A minibinder against the sheet edge of a YceI-like protein

The edge of a β-sheet poses an awkward chemical problem. Its backbone amides and carbonyls need partners at just the right spacing, while the side chains on either face mix greasy, polar and charged groups. The target here was a lipid/polyisoprenoid-binding YceI-like domain-containing protein from Myxococcota, possibly a single domain of it, and the starting design was a 68-residue minibinder. All the complexes were modelled, so every structure and binding outcome is a prediction rather than a measurement.

Target sequence: MSERDTHRIRVFTFKAGLLSRIAHDLRLQVQQFTIARTGDEVVAEIEAQSIIVDGVMNGTRFDANGLGPRDRTKIAETIRGEILNTRAHPKIVFQGSLSAGKGVGARIRVDGVLKLVGVRKPLSLVAVHERDRVRGSVTLVPSEFGIRPYKALAGAIRLQDRVRVDFDLDAAALDL

Starting binder sequence: GDEDEEEVPVEVLYRNRNGKTAAIPQSVRVRRDDDDDDDDDDEERRTRAILRAIERGRREAERILDRQ

Co-folded model of the target and the binder:
């Protein structure tokens, strides 16, 4: 893959139950966001309405064609309306502080607060600075923010109460 | 006086809906750290100043990326 996104944030959701032929592990992306750094402080602001569906995950493999465009659009509309209520909560905001490790390839600890659907919760994560990239992964538990587990078809289709957020950012843009 | 303030840099990165990105340098004027004031009002003022710098950077990035 020669995708040259300078900055990306991806969100992964996970199906629950064995009976859903139309439930999938999904890869989503955040299309629009701002990240700012001043000294040891960092703020990330995500436009919640810019979350879209990239496609389906089969284990670790991404399949862009695992969902048709219509299904991708409907899922994204459900995320914006029923799950995140983006009209009332247009921004997802993280504010925190960085504590860098020592040496090349060092881990960067970030301790802060995430505001999601109007609920603020502490969140800590570790990023790794490698060459010109800063990469990291964090798991969120949507129910801790009051987000009910998504269900369809009278509960036959469910999602796990966890999402993984991966980020991959240009280090120089964050003065790293 | 004015000598009690400093400008600190804020690096703002932005990605728009089309996947285009911009990095916009900003700055904020804040009171110097040698002020012996520990109250929460100073932290709140600093946070608001940083958030305003983020908004300025985002707006400038949008202008640059949307130009036609």

The binder laid its first strand along the target's edge, with E11, L13 and R15 making backbone hydrogen bonds to target R37, I35 and F33, respectively. Its helix crossed the sheet near target T34, A36, T38 and V43. A script chose the substitutions, and each mutant was made from, and compared with, the best design so far.

The bottom line on L51R was improved predicted binding. On the binder's helix, L51 had only grazed target V43 and E45, and the arginine made no persistent contact with the target. A charged side chain may suit this lightly engaged position near an acidic residue, but no salt bridge appeared, and the contacts did not explain the gain. The substitution was carried forward.

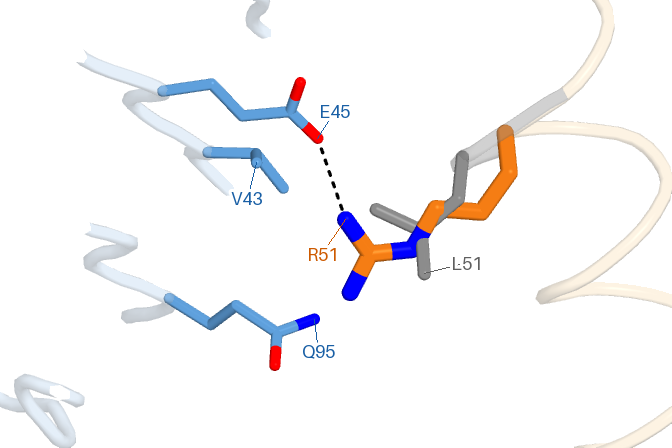
L51R near target V43, E45 and Q95, with the old side chain in gray, the new one in orange and target residues in blue. Throughout, dashed lines are the polar contacts of just the one model drawn; the discussion ignores those that don't recur across predictions.

R15E amounted to a severe downgrade in predicted binding. Besides pairing with target F33 and lying against it, the binder's R15 had been hydrogen bonding to Q29 and to the backbone of H7, V30 and Q31. With glutamate, the model could not place the binder reliably. Backbone carbonyls need hydrogen-bond donors, and a carboxylate offers none, which probably made it a poor fit here.

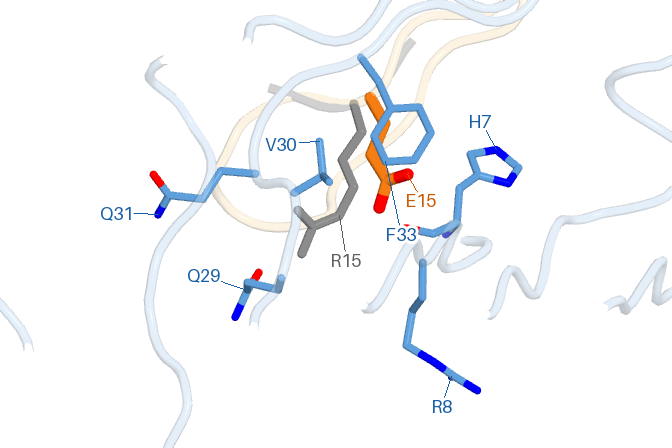
R15E laid onto the earlier design's pose, with target H7, R8, Q29, V30, Q31 and F33.

With A22Q, on the binder's second strand, binding was likely to be much poorer. Neither alanine nor glutamine had a lasting contact with the target. Elsewhere, binder L13 lost touch with target L174 and binder Y14 with T34, although binder I54 picked up T34, and binder E43 came close to the like-charged target E41. The larger side chain may have disturbed how the binder's own strands and helix fitted together, but that is an inference.

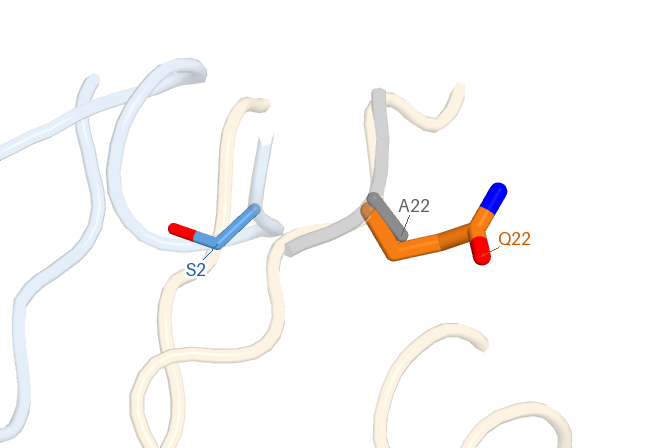
A22Q, shown with target S2.

Y14V, in the pairing strand, hurt predicted binding. The tyrosine had rested on target Q32 and T34 and made a hydrogen bond to Q32. Valine kept only the contact with T34. Although valine is a good strand former, it is short and nonpolar, and losing the interaction with the glutamine was the likely cost.

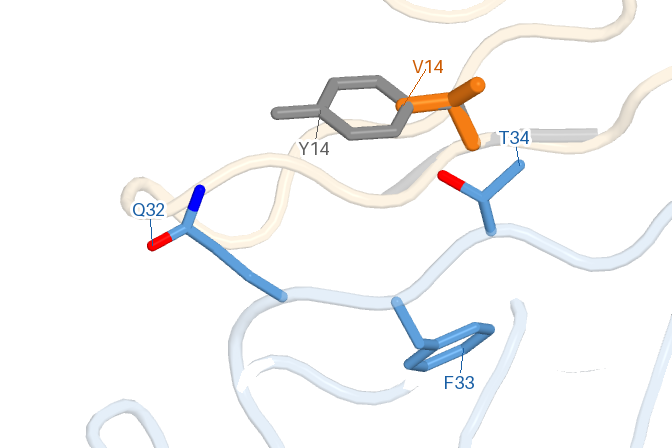
Y14V beside target Q32, F33 and T34.

In summary, I50V was a neutral change in the model. Both residues sat against target T38 from the binder's helix, and the mutant added a contact between binder T21 and target T6. The extra carbon of isoleucine seemed dispensable, but with no advantage to valine, I50 stayed.

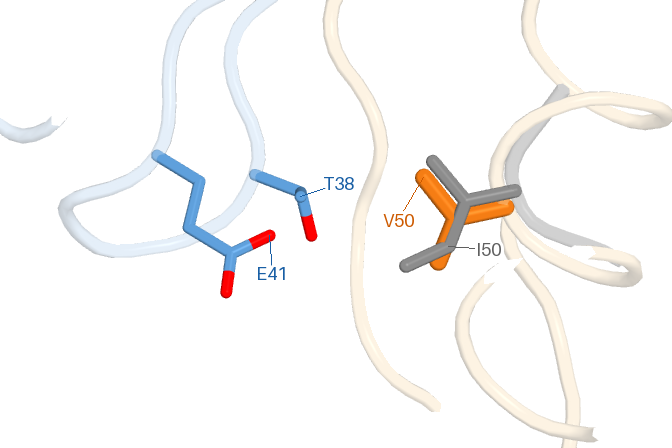
I50V beside target T38 and E41.

After L13V, the modelled interface was plausibly as stable as before. The binder's L13 had reached into a largely hydrophobic patch of target H7, F33, I35, A173 and L174. Valine kept H7, A173, L174 and the backbone pairing with I35, but no longer packed against F33 or I35, and binder Y14 slipped off T34. A smaller hydrophobic residue was apparently enough, perhaps helped by valine's preference for strands. Leucine was retained.

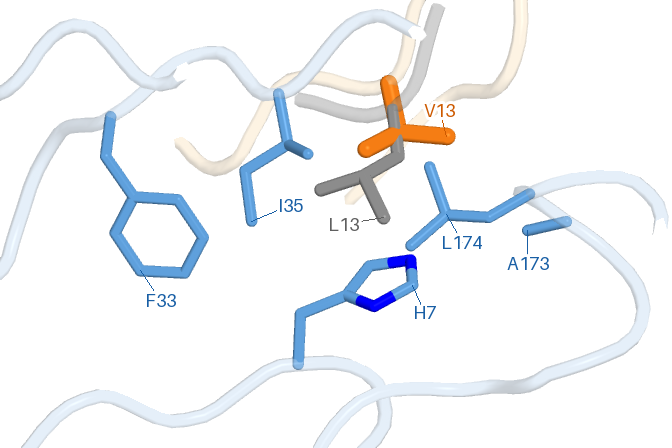
L13V among target H7, F33, I35, A173 and L174.

Y14F came down to far poorer predicted binding. Where the binder's tyrosine had hydrogen bonded to target Q32 and covered Q32 and T34, phenylalanine left the model without a trustworthy docking arrangement. The two differ only by a hydroxyl, which valine also lacked, so both results pointed to the polar tip of tyrosine. The contacts did not reveal why phenylalanine fared worse than valine.

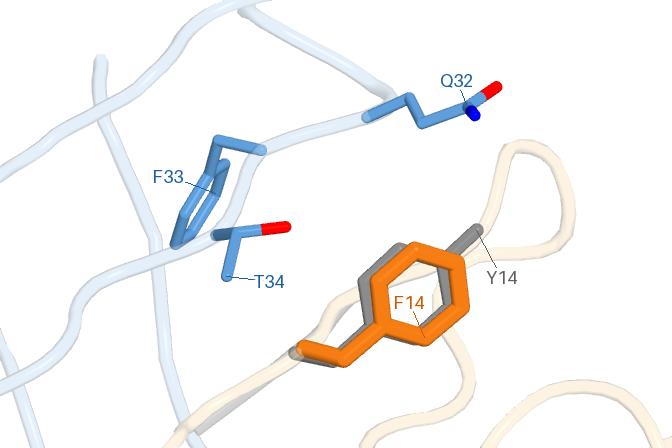
Y14F with target Q32, F33 and T34.

E11V can be thought of as neutral for predicted binding. The binder's glutamate had lain against target D175, an uneasy meeting of negative charges. Valine removed both the repulsion and the contact while preserving the backbone bond to R37, and binder L13 lost its contact with A173. These effects may have cancelled, or each may have been minor. E11 remained.

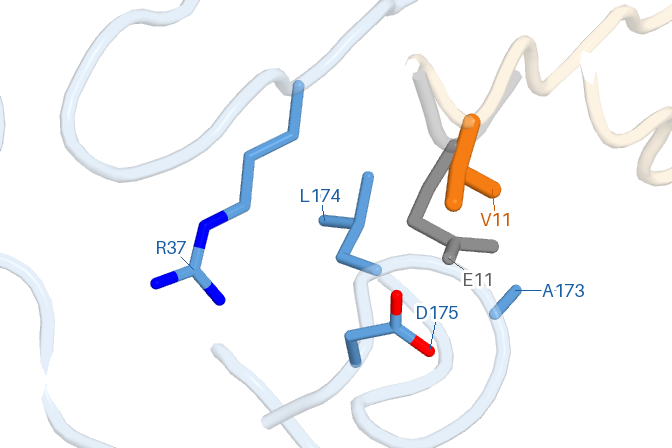
E11V near target R37, A173, L174 and D175.

Making I54P was expected to weaken binding greatly. The isoleucine had sat on target A36 and V43, and the proline mutant had no dependable placement on the target. Proline lacks the amide hydrogen needed in the middle of a helix, so it probably distorted the binder's helix as well as shortening a hydrophobic contact.

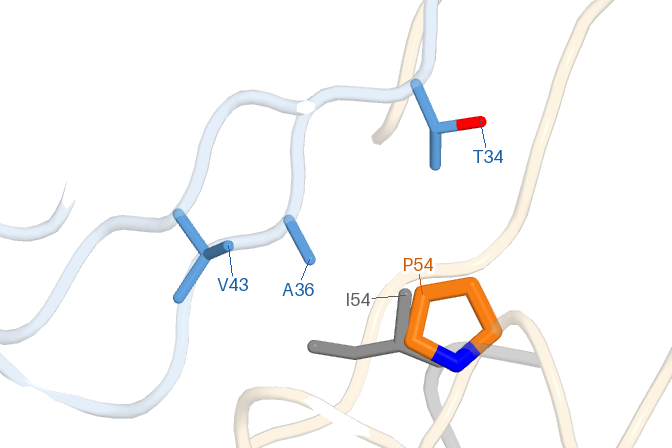
I54P laid onto the earlier design's pose, with target T34, A36 and V43.

R15G did serious harm to predicted binding. Glycine kept the backbone pairing with target F33, but gave up the arginine's packing on that residue and its hydrogen bonds to Q29 and the backbone of H7, V30 and Q31. Binder I54 also came away from target V43. Main-chain pairing alone seemed insufficient here, and glycine's flexibility may have loosened the strand too.

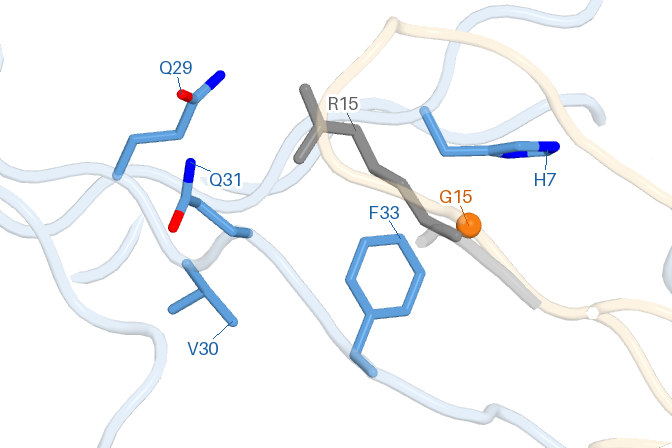
R15G with target H7, Q29, V30, Q31 and F33.

The verdict on I54L was a predicted improvement. Isoleucine had touched target A36 and V43, whereas leucine spread across T34, I35, A36, V43 and E45. Binder I50 gained contacts with target E41 and V43, and binder R17 with Q31, though R15 lost its hydrogen bond to the backbone of V30. Leucine branches farther from the main chain and is more comfortable in a helix, which probably let the helix settle more snugly on the sheet. I54L joined L51R in the best design so far.

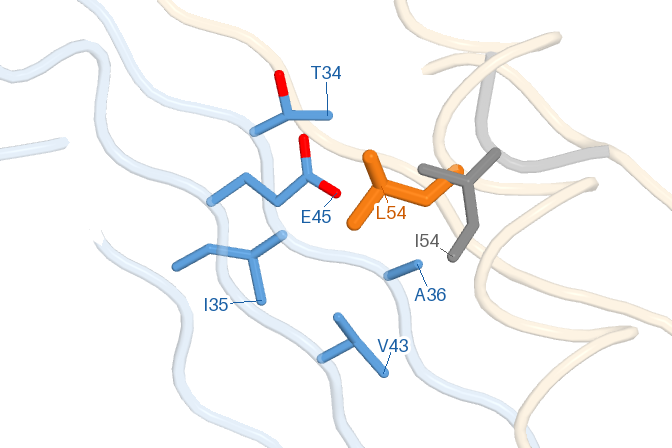
I54L against target T34, I35, A36, V43 and E45.

The interface after N16Y was predicted to be much less stable. At the end of the binder's first strand, N16 had merely brushed target Q31 and Q32, yet with tyrosine the model found no convincing binding mode. So light a contact did not account for the loss. Asparagine often supports turns, and a bulky ring might have upset the loop that held binder R17 against target Q31, Q32 and S50.

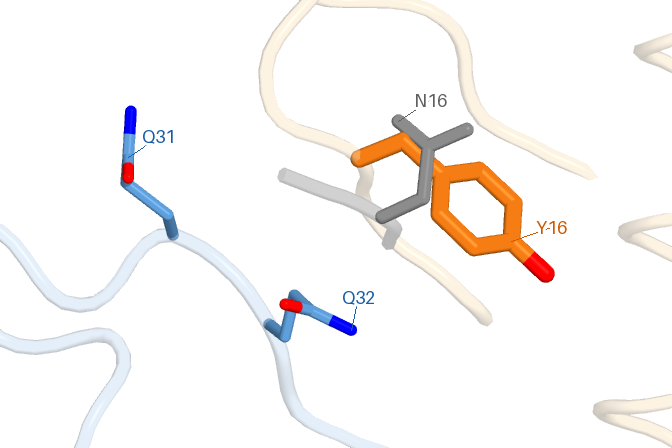
N16Y near target Q31 and Q32.

For V10L, the upshot was much poorer predicted binding. Valine had rested on target T38 near the start of the binder's pairing strand, and with leucine the binder's position became uncertain. A compact, β-branched residue may have suited both the strand and the available space, though there was no reliable model in which to check this.

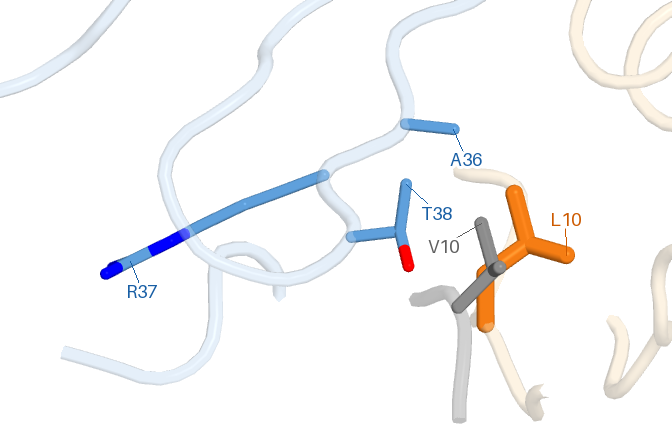
V10L beside target A36, R37 and T38.

R15L counted as a major downgrade in modelled binding. In the best design so far, the arginine formed a salt bridge with target D5, hydrogen bonded to the backbone of H7 and Q31, and lay against H7 and F33. In the mutant, the strand slid by two residues. L15 paired with target I35 and packed against H7, I35 and L174, much as L13 had, while L13 moved on to pair with R37. Binder R17 took over the salt bridge to D5 and paired with T6, but P9 lost its backbone bond to T38, and E11 lost both R37 and L174. Unable to satisfy the polar site, leucine seems to have favored the hydrophobic patch next door, pulling the strand out of register.

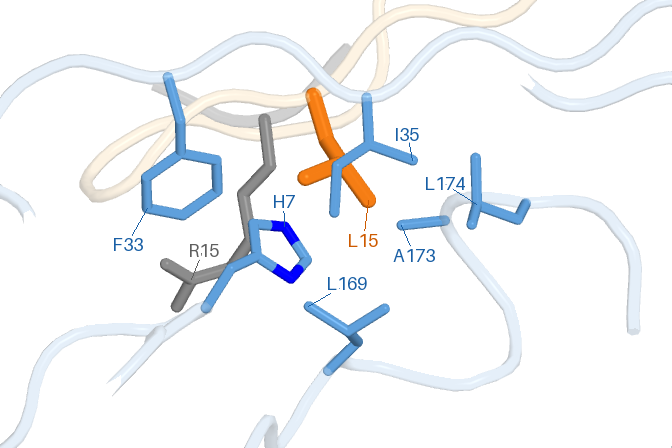
R15L with the old binder laid onto the new pose, showing target H7, F33, I35, L169, A173 and L174.

With R15Q, binding was likely to be comparable. Glutamine lost the salt bridge to target D5 and the bond to the Q31 backbone, but kept the hydrogen bond to the H7 backbone, the packing on H7 and F33, and the pairing with F33. Set beside glutamate, glycine and leucine, this suggested that the position needed a long side chain able to donate a hydrogen bond, with positive charge optional. Arginine stayed in place.

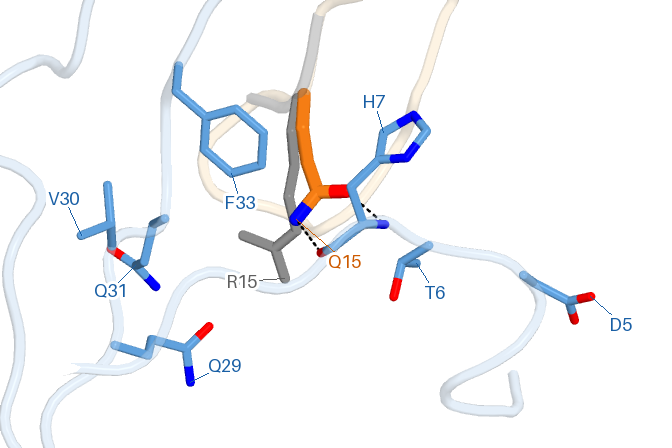
R15Q with target D5, T6, H7, Q29, V30, Q31 and F33.

E11T left predicted binding essentially unchanged and was not kept. Threonine preserved the backbone bond to target R37 while dropping the glutamate's contacts with L174 and D175, along with the charge repulsion. As with valine, the main chain appeared to do the useful work at this binder position.

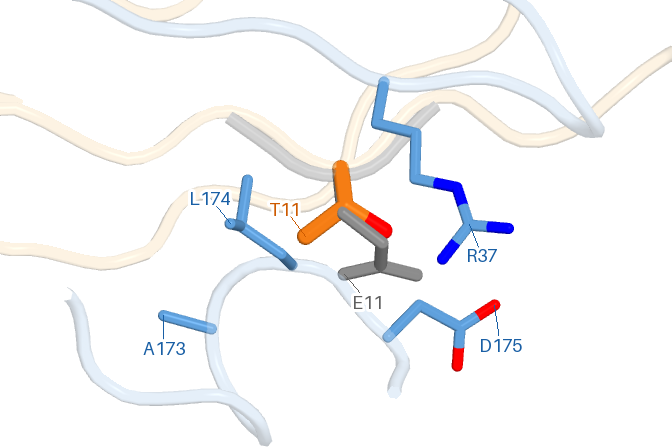
E11T near target R37, A173, L174 and D175.

The best design overall was L51R/I54L, which had a confidently modelled interface and was predicted to bind far better than the start. In that complex, binder R51 did rest against target V43.

Final binder sequence: GDEDEEEVPVEVLYRNRNGKTAAIPQSVRVRRDDDDDDDDDDEERRTRAIRRALERGRREAERILDRQ

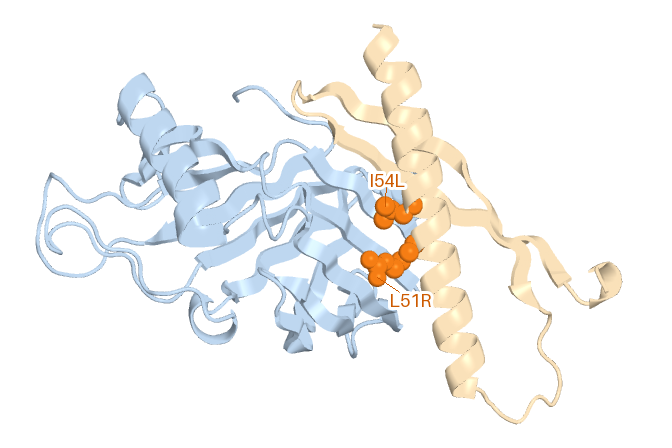
The whole final complex, with the target in pale blue, the binder in pale orange and the side chains that differ from the start as orange spheres.

For this target, the predictions favor a binder strand paired in register with F33, I35 and R37, backed by a helix lying across the sheet. On that strand, they favor a long hydrogen-bond donor at position 15, arginine or glutamine, to meet the backbone of target H7, and tyrosine at 14 to engage Q32. Position 13 suits leucine or valine for the patch around target H7, A173 and L174, while position 11 accepts glutamate, valine or threonine. On the helix, they favor leucine at 54 over target A36 and V43, isoleucine or valine at 50 against T38, and arginine over leucine at 51.

The predictions argue against an acidic, purely hydrophobic or absent side chain at binder position 15, removing the hydroxyl at 14, and proline at 54. They also favor leaving V10, N16 and A22 alone, since the larger residue tried at each was costly even though these side chains touched the target little or not at all.